# Nanobody design against a Glycomyces DUF86 domain-containing protein

Target sequence: MSETQGTQAIIAKRLQLMGKLLDRLESIAPDDLEHRDPDDIVRLAVERIVTQVVDIAVSINQHLAAEHLGRAAQNYRESFELVVETGAISSDMAANLGPSTGMRNVLIHEYLETDTGMLAAAVPMAITGYRDYIRSVARFVS

Starting nanobody, numbered sequentially along the chain: EVQLVESGGGLVQAGGSLRLSCVASGITYGLPFMAWYRQPPGNERDWVATIWGDSIKYADSVKGRFTVSRDNAKNTLYLQMNSLEPEDTATYYCWDVDRQIWGQGTLVTVSS

Backbone model:
């Protein structure tokens, strides 16, 4: 009925998608990810899921910043700083999750010879951290 | 602006130990997502280890011998290198994944 209700519905749908992606990531991510070649199908799937989770989170951050602050972040990293100002997530959570935008940039540019250790170290952190993000944002918009 | 400075490199005999430091200046929100790389003379840069929060991964060639740690109060990342071998001879670099910046490197030479 209001723009606030429309925003809440959009955010809830995005949070559900994130949750499904994190469940999939947890189910498919192998223990030996750091040893897989850049063109390995499972590794590519993990990379895709991680980048999608970050992209959705940035989209949510932008919606909340626009709605609550009347502002838009100029880049992915700034979106985590702005969403803290809304109260939707804590500064500690933003400090922990914001660096995933740097990882996302590396993955998108297909630095095939780059750090598979980066991705392997990131998977458990992304799963736990973005599940916390989902809970925090869900509480905030409810 | 953020700068990373590695130190602690030098000449050491095989079997010895060194601790490298990577000190960050100009930072506003810490060093949550960092990596160590090394470049042996005449070779490409090789991954050594990555740390994000409490999640740490090591290359097989250094696993069990090298340990990454971080001192948040000093904005410093460490690489403790034990049981050094001549194959560990390289320039060691820290890399900030979040900010996508490299340090200048510190040379480690392991003699037999």

All structures and binding effects described here were computed, so however plausible they look, they remain unmeasured predictions.

## The three CDR loops

The first variant made S55N+D98S in the nanobody. S55 in CDR2 had hydrogen-bonded to the backbone of target A121, while D98 in CDR3 had formed a salt bridge with target R77 and rested against P99. The pair was predicted to diminish binding sharply, and no reliable complex emerged. Serine cannot replace the charge pairing, a plausible cause, although S55N may have contributed.

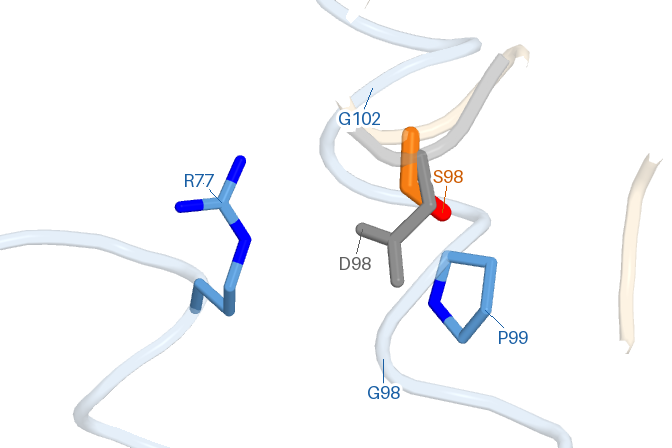
D98S near target R77, G98, P99 and G102, with the old side chain in gray, the new one in orange and the target's residues in blue. In every panel, a dashed line is a polar contact in that particular model; the text counts only contacts that most of the models share.

Y29D+T50W changed a CDR1 tyrosine lying against target R77 and a CDR2 threonine touching target M118 and A121. This too was predicted to diminish binding greatly, leaving the binder without a dependable pose. Tryptophan may have been too bulky for the threonine's space, but the two mutations could not be separated.

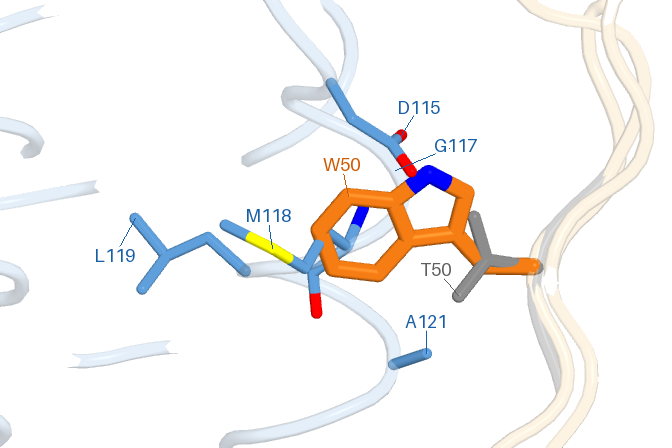
T50W laid onto the starting design's pose, beside target D115, G117, M118 and A121.

Y29F+S55T altered the tyrosine against target R77 and the serine bonded to the backbone of target A121. Binding was predicted to diminish. F29 held no consistent contact, T55 only grazed target A121 and P124, and binder V97 came away from target M103. Both mutations were chemically conservative, yet each site gave up an interaction, which probably explained the decline.

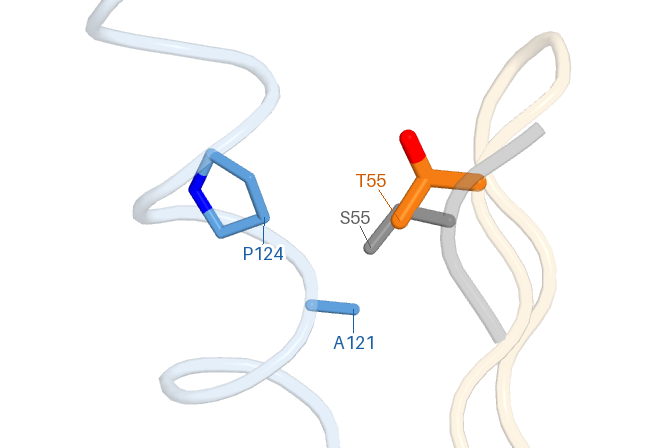
S55T with target A121 and P124.

In Y29R+K57G, the tyrosine on target R77 was exchanged along with a CDR2 lysine that had leaned on target A120 and A121. The combination was predicted to boost binding and became the parent sequence. R29 still lay against R77, despite their like charges, and added a salt bridge to target E81. G57 hardly reached A121.

The surrounding contacts shifted as well. Binder W47 gained target M118 and A121, and W52 gained A126, while F33 lost M118, T50 lost A121 and S55 lost its backbone hydrogen bond. The new salt bridge and the room freed by removing the lysine were both possible sources of the gain.

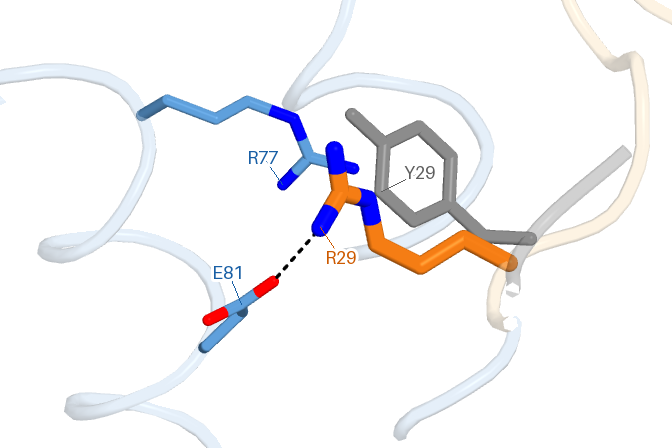
Y29R with target R77 and E81.

## CDR1 and its neighbours around target P99 and M103

P32V replaced a CDR1 proline that had sat against target P99. This single mutation was predicted to boost binding strongly, and the parent sequence now carried Y29R+P32V+K57G. Valine touched the same P99, so the contacts did not explain the gain. Perhaps it kept a compact nonpolar contact while releasing proline's constraint on the loop backbone.

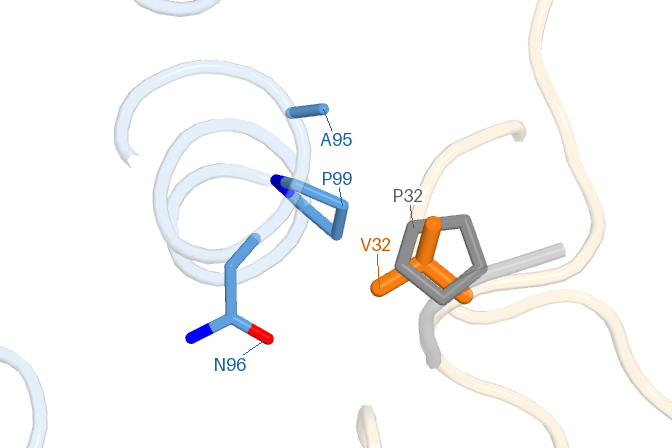
P32V with target A95, N96 and P99.

F33Y+I56N acted on a CDR1 phenylalanine covering target P99, S100 and M103, and on a CDR2 isoleucine that just brushed target M125. Together they were predicted to diminish binding. Y33 retained P99 and M103 but not S100, and N56 found no lasting partner. Added polarity beside these mostly nonpolar residues may have been the cost, at either site.

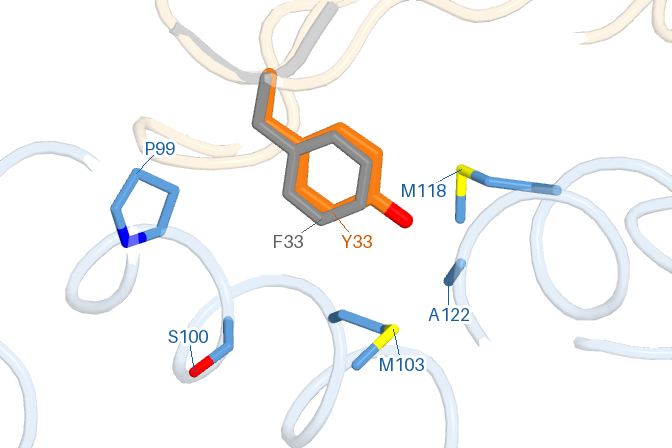
F33Y with target P99, S100, M103, M118 and A122.

F33W+D98G enlarged the same ring over target P99, S100 and M103 and removed the aspartate paired with target R77. The variant was predicted to diminish binding severely and could not be placed on the target with confidence. Crowding at position 33, the missing salt bridge, or both could have been responsible.

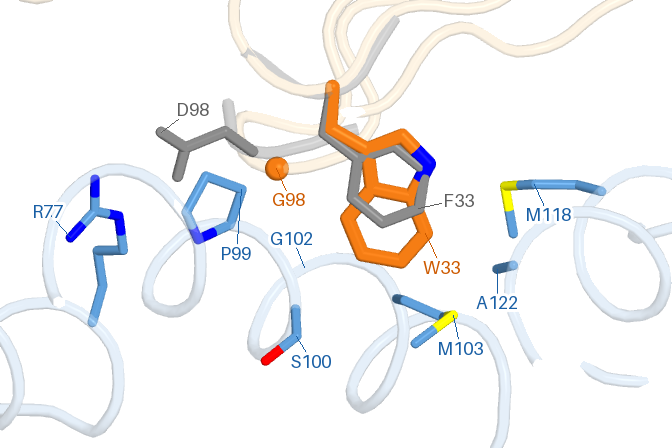
F33W+D98G laid onto the parent's pose, beside target R77, P99, S100, G102 and M103.

Next came V32Y+S55K, at the valine on target P99 and the serine that by now rested on target M125. The pair was predicted to diminish binding. K55 kept the M125 contact, whereas Y32 touched target A95 in place of P99. This suggested that a large ring fitted position 32 less well than valine, though the lysine's share was unknown.

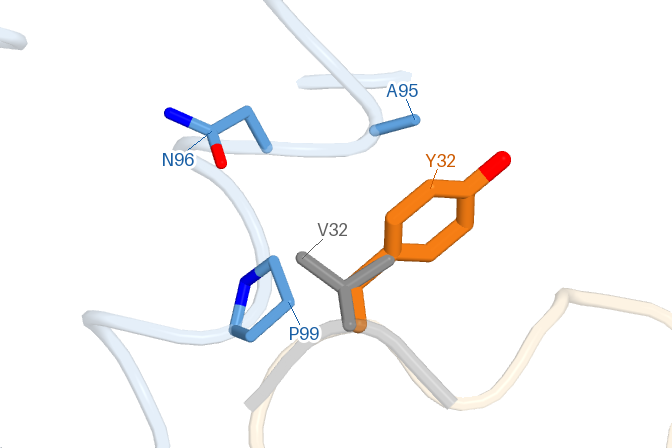
V32Y with target A95, N96 and P99.

## CDR3 and CDR2 along the target helices

D98R reversed the charge of the binder residue that touched target P99 and formed a salt bridge with R77. On its own, it was predicted to diminish binding steeply, with no credible pose remaining. An attraction to R77 had presumably become a repulsion. Arginine was also much longer than aspartate, so size may have added to the problem.

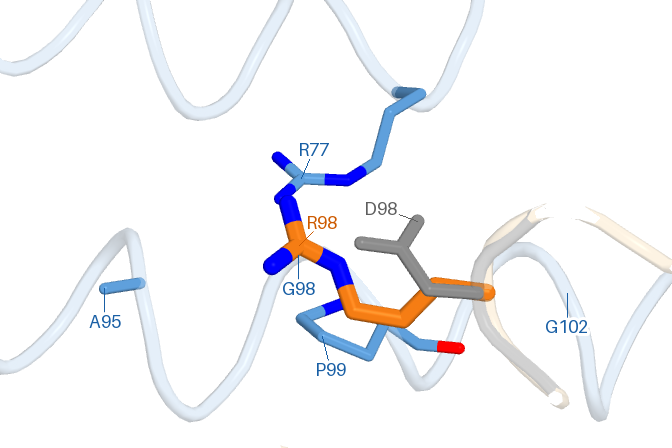
D98R laid onto the parent's pose, beside target R77, A95, G98, P99 and G102.

W52F shrank a CDR2 tryptophan that had spanned target S100, M103, A122, M125 and A126 and hydrogen-bonded to the backbone of N96. The smaller ring was predicted to diminish binding substantially. F52 kept only S100, A122 and M125.

Elsewhere, binder T50 picked up target M118 and A121 and S55 regained its bond to the A121 backbone, but W47 lost A121, S55 lost M125 and Q100 lost its packing against G102. Phenylalanine lacks both the breadth of the indole and its NH donor, and the rearrangement apparently could not make up for them.

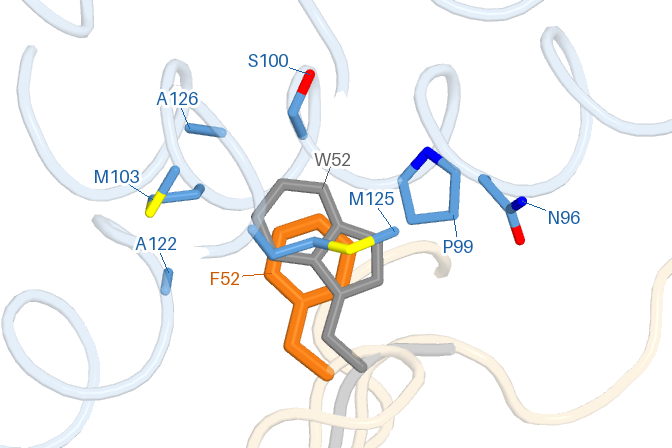
W52F with target N96, S100, M103, A122, M125 and A126.

S55N+D98T revisited the serine on target M125 and the aspartate paired with target R77. Once more, binding was predicted to diminish heavily, and the binder's position became uncertain. Every variant that replaced D98 had ended this way, which pointed to a need for its negative charge, although S55N again confounded the comparison.

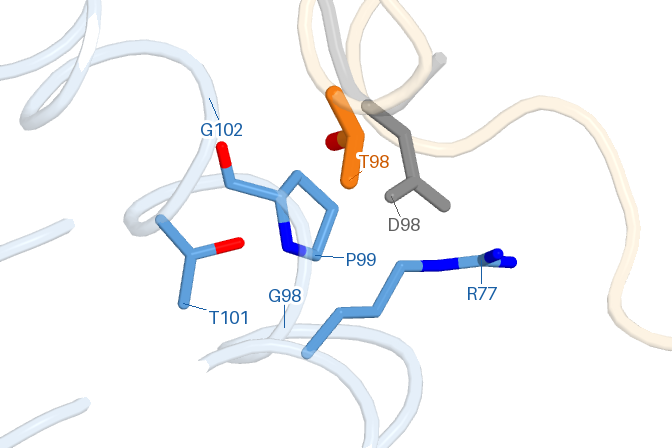
D98T with target R77, G98, P99, T101 and G102.

Q100L swapped a CDR3 glutamine that had lain against target G102 and hydrogen-bonded to its backbone. Binding was predicted to stay about the same, and the parent sequence kept its glutamine. Leucine preserved the contact without the hydrogen bond, so either that bond was worth little or nonpolar packing made up for it.

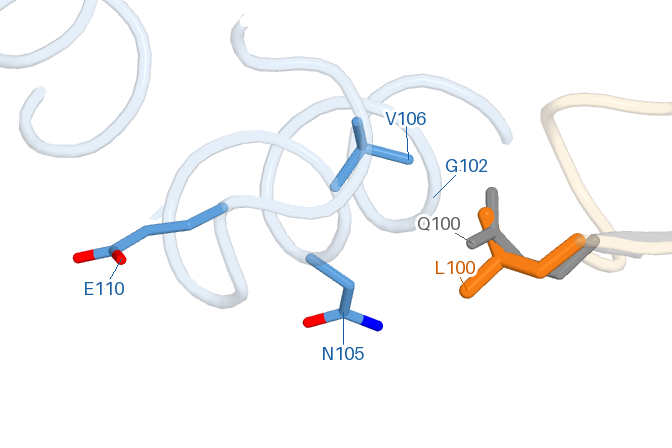
Q100L with target G102, N105, V106 and E110.

## CDR1 beside target R77, E81 and P99

R29L put a neutral side chain where the binder's arginine had touched target R77 and formed a salt bridge with E81. The mutation was predicted to diminish binding markedly. L29 only skimmed those two residues, and binder Q100 no longer packed against target G102. With nothing else mutated, this was the clearest evidence for R29, whose reach and charge probably both mattered.

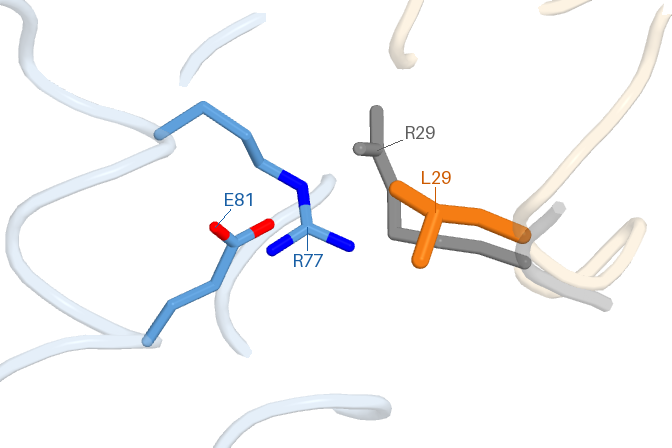
R29L with target R77 and E81.

R29E+G57W reversed the charge facing target R77 and E81 and put a large ring where glycine had scarcely met target A121 and M125. The two were predicted to diminish binding drastically, and no trustworthy complex formed. Glutamate could have been repelled by E81, and tryptophan could have crowded the helix carrying A121.

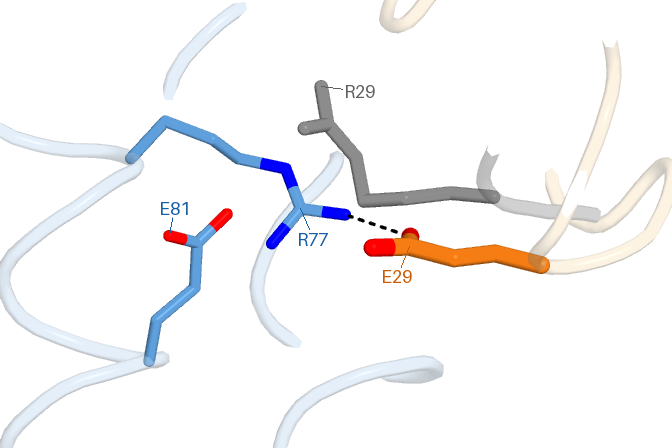
R29E with target R77 and E81.

F33W+I56Y enlarged the phenylalanine on target P99, S100 and M103 and the isoleucine at the fringe of target M125. This variant was predicted to diminish binding by a wide margin and yielded no settled pose. Both variants containing W33 had behaved alike, consistent with limited room there, but neither tested it alone.

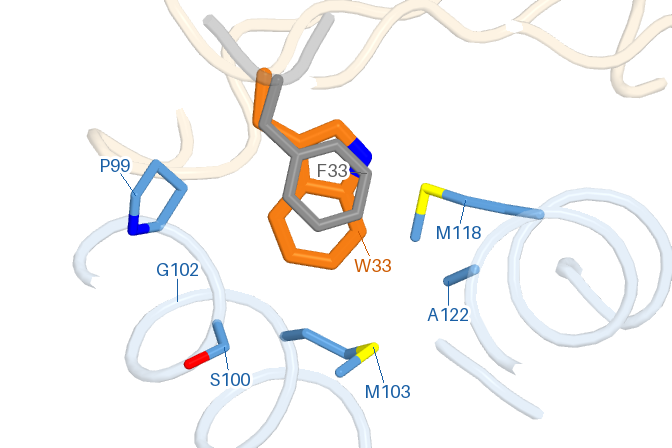
F33W with target P99, S100, G102, M103, M118 and A122.

## The whole interface

The best design overall carried Y29R+P32V+K57G. Its interface was modelled with confidence, and it was predicted to bind far better than the starting nanobody.

Final sequence: EVQLVESGGGLVQAGGSLRLSCVASGITRGLVFMAWYRQPPGNERDWVATIWGDSIGYADSVKGRFTVSRDNAKNTLYLQMNSLEPEDTATYYCWDVDRQIWGQGTLVTVSS

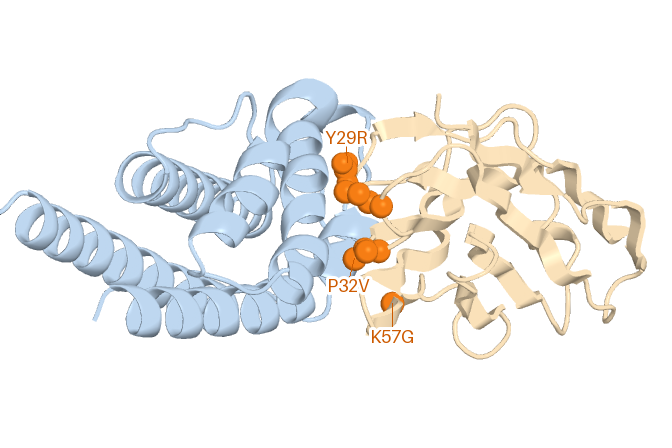
The final complex, with the target in pale blue, the binder in pale orange and the side chains that differ from the start as orange spheres.

The predictions favored a nonpolar, aromatic centre on the binder. Tryptophan at 52 covered the target surface from M103 to A126 and bonded to the N96 backbone, while phenylalanine at 33 and a compact valine at 32 met target P99. Beside this centre, they favored two salt bridges: binder D98 with target R77, and binder R29 with target E81.

Binder Y37, W47, D60, W95 and V97 also made contacts but were never varied. Position 100 accepted glutamine or leucine. Small residues at 55 and 57 were part of the best design, though their effects were never isolated.

The clearest things to avoid were a positive charge at 98, leucine at 29 and a smaller ring at 52. On evidence from paired mutations only, the predictions also disfavored neutral residues at 98, acidic ones at 29, tyrosine at 32 or 33, and tryptophan at 33, 50 or 57.